The target is the sulfur carrier protein ThiS from Bacillales.

Target sequence: MNIKVNEETMDVPADLKTIEDFRVHFNLAEKKAMIEHNEVALKPEEYEQTALAEGDQILVMRFVGGG

Starting nanobody, numbered sequentially along the chain: EVQLVESGGRLVRTGGSLRLSCAASGFTISTHIMGWFRQAPGKEREVVAAILSYGSSTWHADFVKGRFTISRDNAKNTVYLQMNSLKPEDTAVYYCAAIALSQVKDIDVQFHYWGQGTQVTVSS

Structure prediction before any mutation:
Amino acid sequence: MNIKVNEETMDVPADLKTIEDFRVHFNLAEKKAMIEHNEVALKPEEYEQTALAEGDQILVMRFVGGG
Amino acid sequence: EVQLVESGGRLVRTGGSLRLSCAASGFTISTHIMGWFRQAPGKEREVVAAILSYGSSTWHADFVKGRFTISRDNAKNTVYLQMNSLKPEDTAVYYCAAIALSQVKDIDVQFHYWGQGTQVTVSS
Repeated sequence: MNIKVNEETMDVPADLKTIEDFRVHFNLAEKKAMIEHNEVALKPEEYEQTALAEGDQILVMRFVGGG
Repeated sequence: EVQLVESGGRLVRTGGSLRLSCAASGFTISTHIMGWFRQAPGKEREVVAAILSYGSSTWHADFVKGRFTISRDNAKNTVYLQMNSLKPEDTAVYYCAAIALSQVKDIDVQFHYWGQGTQVTVSS
């Protein structure tokens, strides 16, 4: 399955079904990162409810204070 | 030349409201992630809120708990922070910051452009 993550296209396992599955696969749960799925910022309660599909665009970011 | 100019910081009472503005020049805010940060004396700078390039996607830190709302006006090239139910612990210098969306390659977003800051003081 091909998706776009932070401007990079990547091939991920097709058995990733939800945004929560995506987060676990990339070890993002520990980082308190914000996720935008197809231009919609997701709340944590929405991660398991949001399907991951071929061609999805995901922004993953954690805002750091700059020092 | 890229510039960010914050305004609107002042002294307010606990429970009061205040709106901060950040006027941007040298770039169009619609192509950038815009954010608000704050720094109290003796503390590290911390992120308050961010707004993505396409209008409706916003993020707010847990410590503002729906009290603060980031917004933008693309026609005025300006970003706002509406601050309600202010508390003494909100006392800080508030900074506007920006990074072009095309430059976000890592999950740790480090903002490239920063304003000079505007002082917000919340009295009891």

All structures and binding effects described here are predicted by computation, and none has been measured.

## Mutant 1: positions 55 and 106

Together, Gly55 to Ser in CDR2 and Asp106 to Glu in CDR3 are predicted to make the binder hold the target more tightly. The starting design has no reliable placement on ThiS, whereas the mutant docks with Ser55 hydrogen bonded to target Glu36 and Glu106 grazing target Asn6 and Val60. The new hydroxyl may help, but the two effects cannot be separated. Both mutations are carried forward.

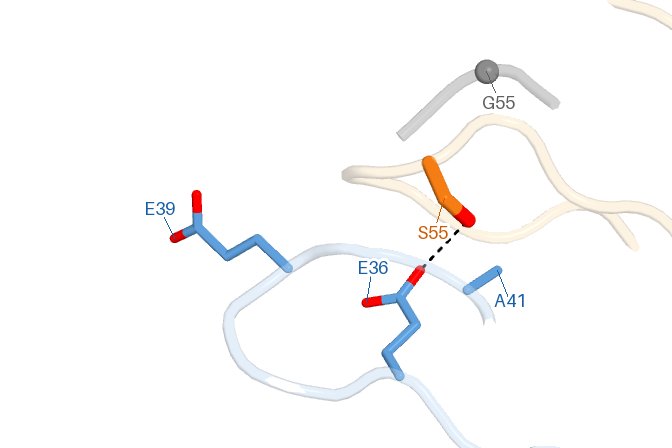
Gly55 to Ser near target Glu36, Glu39 and Ala41, with the earlier binder overlaid on the new pose, the old residue in gray, the new in orange and target residues in blue. Dashes in these pictures mark polar contacts in a single prediction; the description keeps to bonds found in a majority of the models.

## Mutant 2: position 54

With Tyr54 to Arg, predicted binding deteriorates relative to the best design so far. This CDR2 residue trades packing against target Glu39 for a salt bridge to target Glu7. Other contacts rearrange, and binder Lys105 loses its backbone hydrogen bond to target Asn6. The new charge pair apparently does not repay these losses.

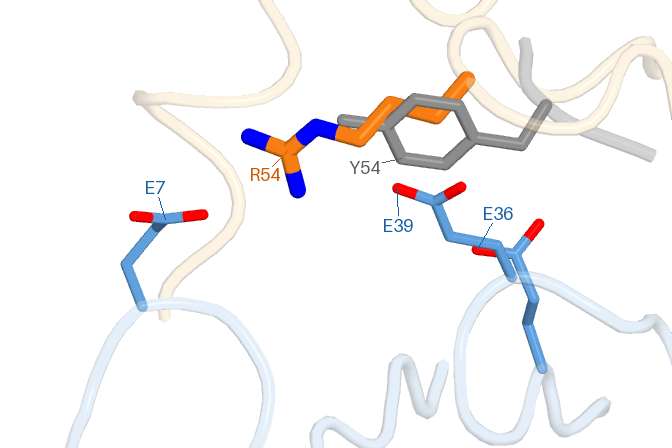
Tyr54 to Arg, with target Glu7, Glu36 and Glu39.

## Mutant 3: positions 105 and 109

When Lys105 to Gly and Val109 to Gly are introduced into CDR3, modelled binding is greatly weakened, and no reliable pose remains. Beforehand, Lys105 makes a backbone hydrogen bond to target Asn6, while Val109 rests against target Met61 and Phe63 and pairs its backbone with that of Arg62. The glycines remove side-chain packing and probably loosen the loop.

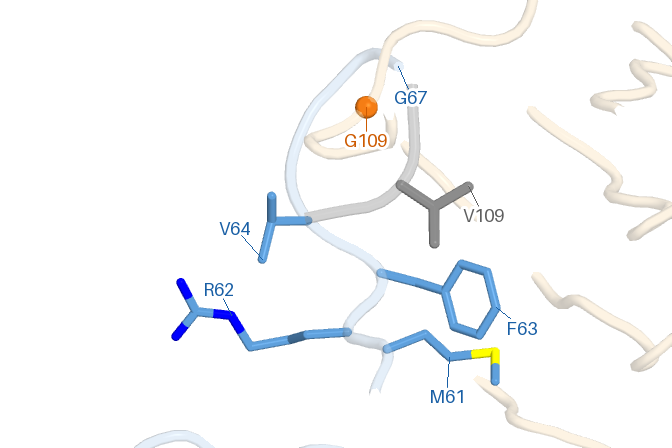
Val109 to Gly, overlaid on the earlier pose, with target Met61, Arg62 and Phe63.

## Mutant 4: position 108

Asp108 to Asn is expected to loosen the binder's hold, and it leaves the pose uncertain. The CDR3 aspartate forms a salt bridge with target Arg62 and lies against target Val64. Asparagine is nearly the same size but neutral, which suggests that the negative charge is what matters.

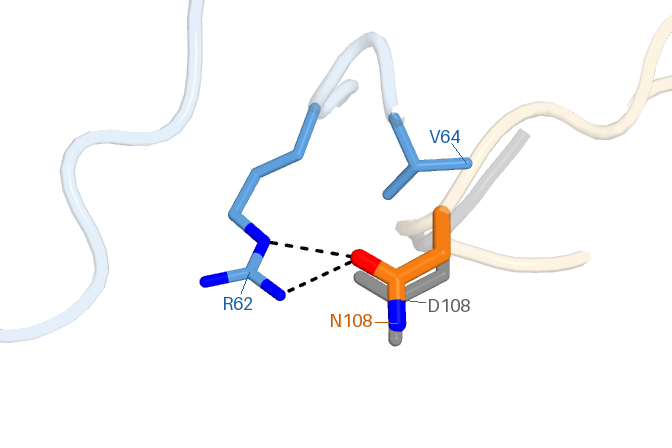
Asp108 to Asn beside target Arg62 and Val64.

## Mutant 5: positions 54 and 107

Computed binding declines with Tyr54 to Phe and Ile107 to Thr, and the mutant cannot be placed with confidence. Tyr54, which contacts target Glu39, loses its hydroxyl. Ile107, which covers target Val60 and shares a backbone hydrogen bond with target Arg62, becomes smaller and more polar. Either mutation could be responsible.

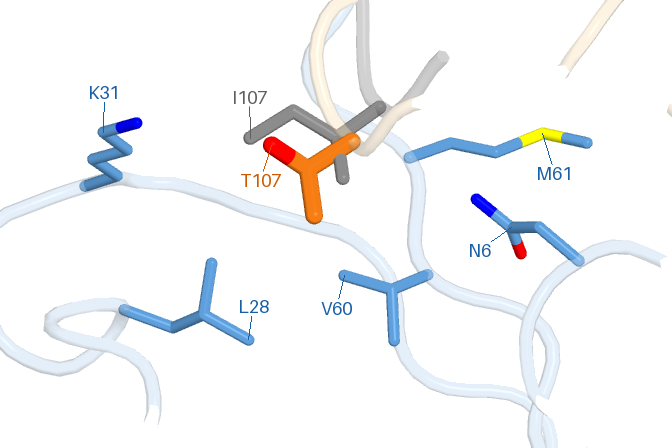
Ile107 to Thr among target Asn6, Leu28, Lys31, Val60 and Met61.

## Mutant 6: positions 52 and 57

Introducing Leu52 to Ile and Ser57 to Ala into CDR2 leaves predicted binding essentially unchanged. Isoleucine keeps the leucine's contacts with target Glu36 and Met61 but gives up Met34 and Phe63, while alanine, like serine, only skims the target. A new salt bridge between binder Asp62 and target Lys32 may offset the lost packing. Neither mutation is kept.

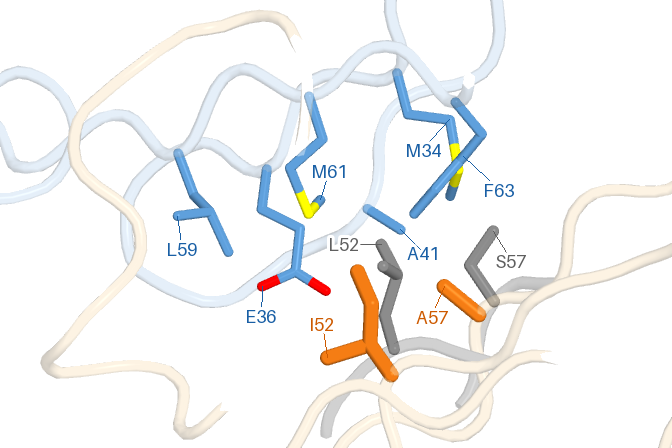
Leu52 to Ile and Ser57 to Ala, with target Met34, Glu36, Ala41, Met61 and Phe63.

## Mutant 7: position 111

Put simply, Phe111 to Asp is predicted to make the binder stick far less tightly. The CDR3 phenylalanine lies against target Phe63, and the mutant has no dependable pose. A small, charged side chain is probably a poor partner for that ring, since it offers little hydrophobic surface and is costly to bury.

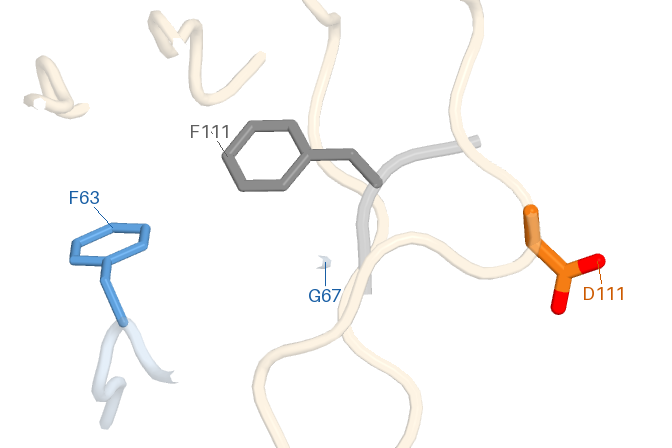
Phe111 to Asp, overlaid on the earlier pose, with target Phe63 and Gly67.

## Mutant 8: positions 54 and 55

With Tyr54 to Trp and Ser55 to Val, modelled binding falls below that of the best design so far. Tryptophan leaves the tyrosine's place on target Glu39 and merely brushes target Leu59. Valine has no hydroxyl to maintain the serine's hydrogen bond to target Glu36. Both positions thus exchange a definite contact for a marginal one, which may explain the decline.

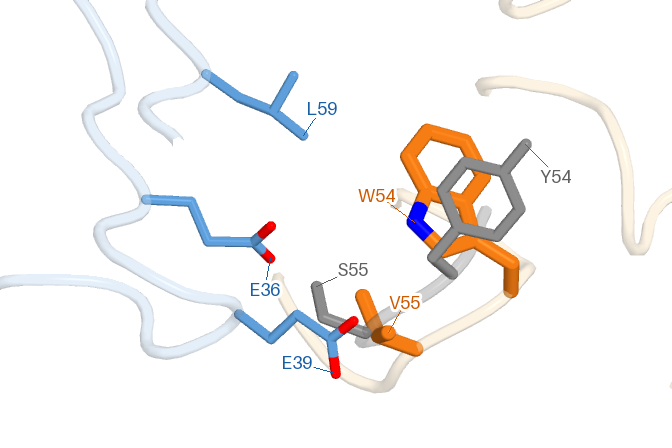
Tyr54 to Trp and Ser55 to Val near target Glu36, Glu39 and Leu59, with the earlier binder overlaid on the new pose.

## Mutant 9: positions 54 and 111

When Tyr54 to Leu and Phe111 to Tyr are introduced, computed binding is weakened and the pose becomes uncertain. The first mutation removes the ring that meets target Glu39, and the second adds a polar hydroxyl to the ring that meets target Phe63. The loss cannot be assigned to either alone.

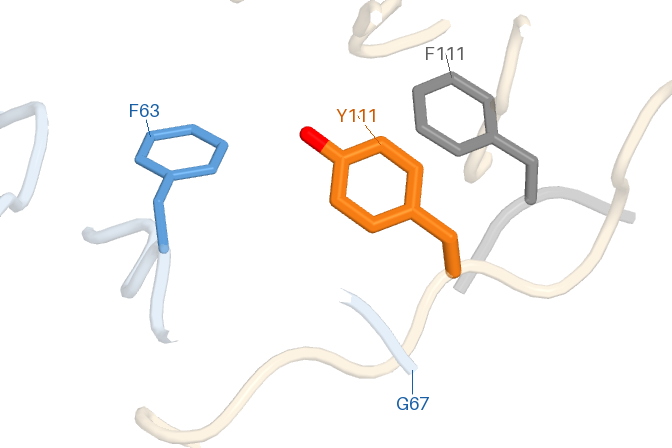
Phe111 to Tyr beside target Phe63 and Gly67.

## Mutant 10: positions 105 and 107

Lys105 to His and Ile107 to Trp are expected to leave the binder holding about as tightly as before. Tryptophan preserves the isoleucine's contacts with target Val60 and Arg62 and also reaches target Val5, Asn6, Met10, Phe26 and Leu28. However, the pose shifts, and histidine loses the lysine's backbone hydrogen bond to target Asn6. Gains and losses may cancel, and the pair is not retained.

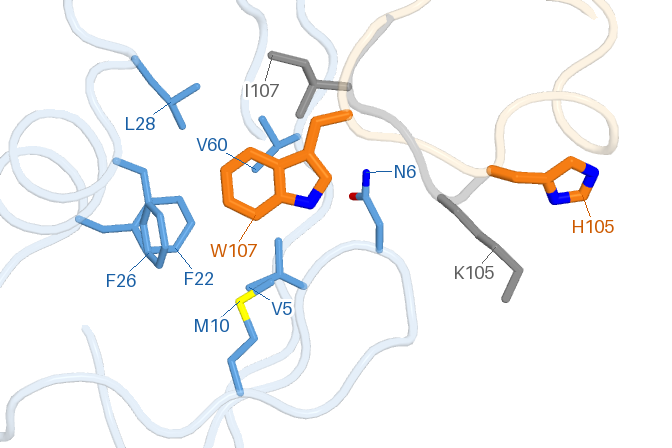
Lys105 to His and Ile107 to Trp, with target Val5, Asn6, Met10, Phe26, Leu28 and Val60.

## Mutant 11: positions 101 and 107

With Leu101 to His and Ile107 to Val, both in CDR3, predicted binding improves. Where leucine only grazes target Glu7 and Leu59, histidine settles against Leu59 and hydrogen bonds to target Glu36, which loses its bond to binder Ser55. Valine keeps the isoleucine's contacts with target Val60 and Arg62. Histidine plausibly suits the acidic neighbour, although its contribution is not isolated here. Both mutations are carried forward.

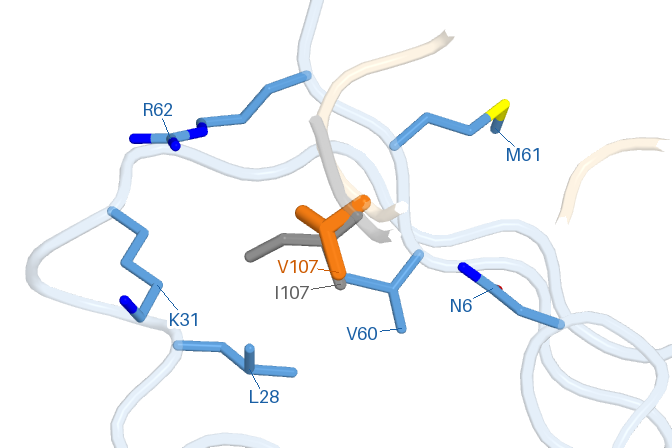
Ile107 to Val among target Asn6, Leu28, Val60, Met61 and Arg62.

## Mutant 12: position 57

When Ser57 to Val is introduced into the best design so far, modelled binding is greatly improved. Serine scarcely reaches target Ala41, whereas valine packs against target Ala41, Leu42 and Lys43. Its branched, nonpolar side chain appears to fill space along this loop. Elsewhere, binder Phe37 and Arg45 gain contacts with the target's terminal glycines, while binder Tyr54 and His101 lose their packing on target Glu39 and Leu59, respectively. Val57 is carried forward.

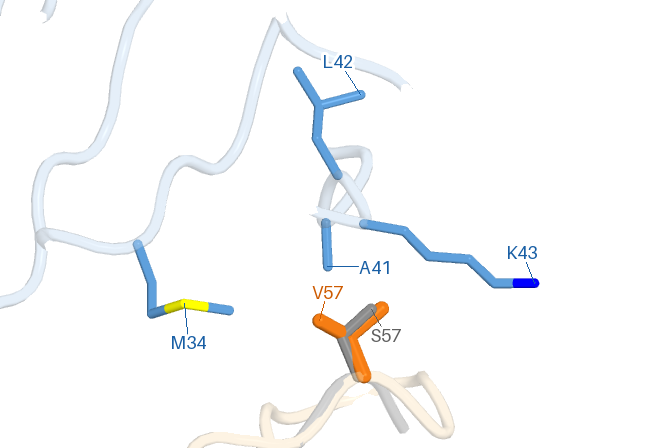
Ser57 to Val near target Met34, Ala41, Leu42 and Lys43, with the earlier binder overlaid on the new pose.

## Mutant 13: positions 52 and 111

Leu52 to Trp and Phe111 to Tyr are predicted to make the binder hold much less tightly. Tryptophan gains a hydrogen bond to target Glu36 but loses the leucine's contact with target Phe63. Tyrosine still meets Phe63 but lacks the phenylalanine's backbone bond to target Gly67, and several framework contacts with the target's tail disappear. The added bulk may unseat that tail. Both mutants containing Tyr111 fare worse, though neither tests it alone.

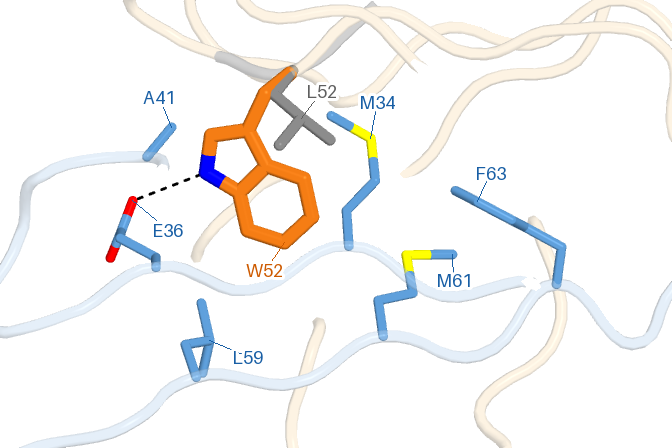
Leu52 to Trp, with target Met34, Glu36, Ala41, Leu59, Met61 and Phe63.

## Mutant 14: position 59

With Trp59 to Phe in CDR2, computed binding holds steady. Both rings lie against target Met34 and Phe63, while binder Phe37 and Arg45 exchange partners among the target's terminal glycines. A single aromatic ring seems sufficient here, but it offers no clear advantage and Trp59 stays.

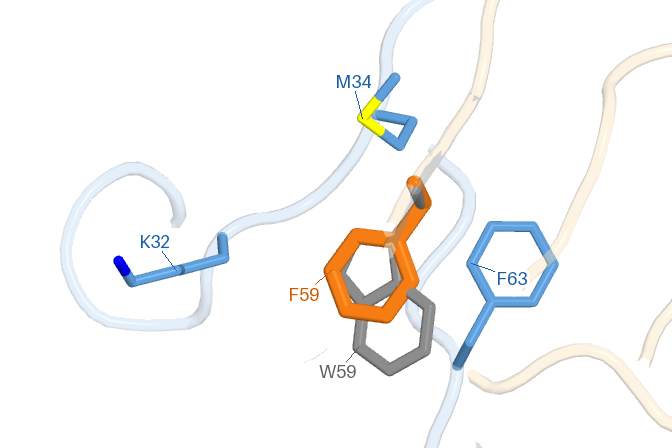
Trp59 to Phe beside target Lys32, Met34 and Phe63.

## Mutant 15: position 108

Introducing Asp108 to Trp weakens predicted binding. Tryptophan rests on target Arg62 and Val64 but cannot form the aspartate's salt bridge to Arg62, and some contacts with target Gly66 and Gly67 are lost. Taken with the asparagine mutant, this suggests that neither similar shape nor extra surface replaces the charge.

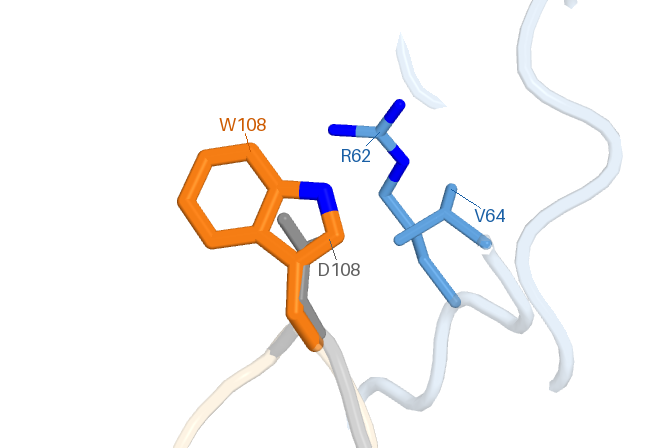
Asp108 to Trp beside target Arg62 and Val64.

## Mutant 16: position 109

Val109 to Glu is expected to make the binder stick far less tightly. The valine's packing on target Met61 and Phe63 and its backbone bond to target Arg62 give way to glancing contacts. A carboxylate is probably unable to settle on this hydrophobic patch, so the backbone pairing fails along with the packing.

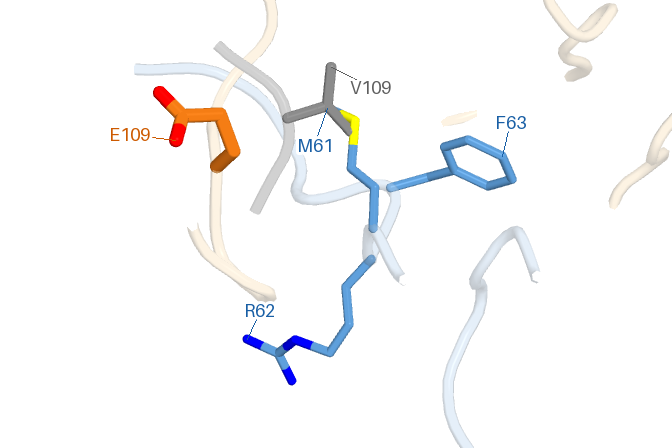
Val109 to Glu, with target Met61, Arg62 and Phe63.

## Mutant 17: positions 58 and 109

With Thr58 to Val and Val109 to Gln, modelled binding deteriorates sharply and the pose shifts. Position 58 in CDR2 loses only a faint contact with target Met34. Glutamine still reaches target Met61 but loses both target Phe63 and the backbone bond to Arg62. Although the mutations are not separated, the result is consistent with position 109 needing a compact hydrophobic residue.

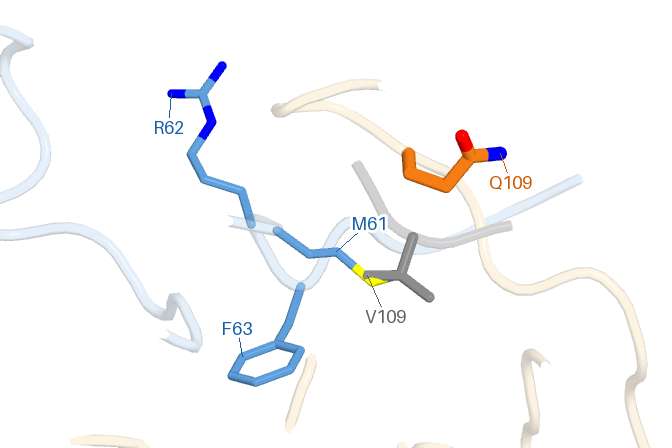
Val109 to Gln, with target Met61, Arg62 and Phe63.

## Mutant 18: position 101

When His101 to Asn is introduced, computed binding is weakened. Both residues hydrogen bond to target Glu36, but only histidine also packs against it. The imidazole ring therefore seems to contribute useful surface as well as a polar group, and His101 is retained.

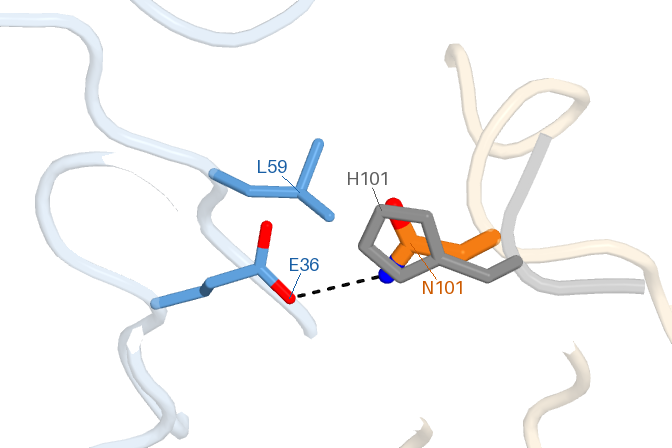
His101 to Asn beside target Glu36 and Leu59.

## The final design and the target's preferences

The best design overall is mutant 12, which combines Gly55 to Ser, Ser57 to Val, Leu101 to His, Asp106 to Glu and Ile107 to Val. It is predicted to bind far better than the starting design, and its interface is modelled with confidence.

Final sequence: EVQLVESGGRLVRTGGSLRLSCAASGFTISTHIMGWFRQAPGKEREVVAAILSYSSVTWHADFVKGRFTISRDNAKNTVYLQMNSLKPEDTAVYYCAAIAHSQVKEVDVQFHYWGQGTQVTVSS

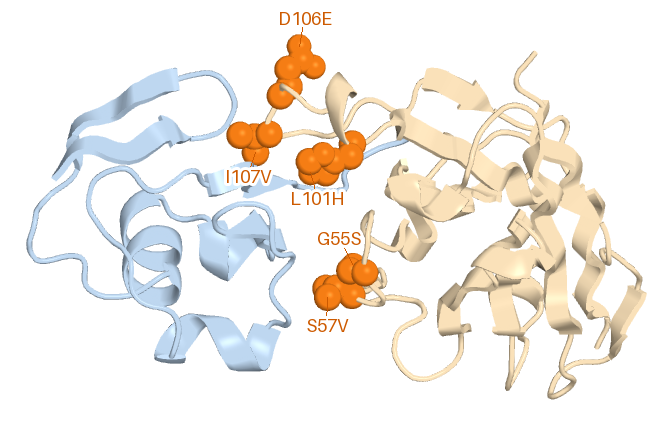
The final complex, with the target in pale blue, the binder in pale orange and side chains that differ from the start as orange spheres.

The predictions favor a binder that surrounds target Met61 and Phe63 with nonpolar side chains and pairs with the backbone of the target's C-terminal segment. Binder Val109 and Phe111 appear central, supported by Leu52 and an aromatic ring at position 59. Binder residues 107 and 109 hydrogen bond to the backbone of target Arg62, with position 107 appearing to accept hydrophobic residues of several sizes. Framework residues Phe37, Arg45, Val47 and Trp114 hold the target's glycine tail.

Around this core, the predictions favor a negative charge at binder position 108 for target Arg62, histidine at 101 for target Glu36, and valine at 57 for the target loop from Ala41 to Lys43. Tyr54 is best retained, since every mutant replacing it fares worse, although the final contacts do not explain why. The predictions disfavor glycine or polar residues at 109, an acidic residue at 111, loss of the charge at 108, and added bulk that gains local contacts at the expense of those with the target's tail.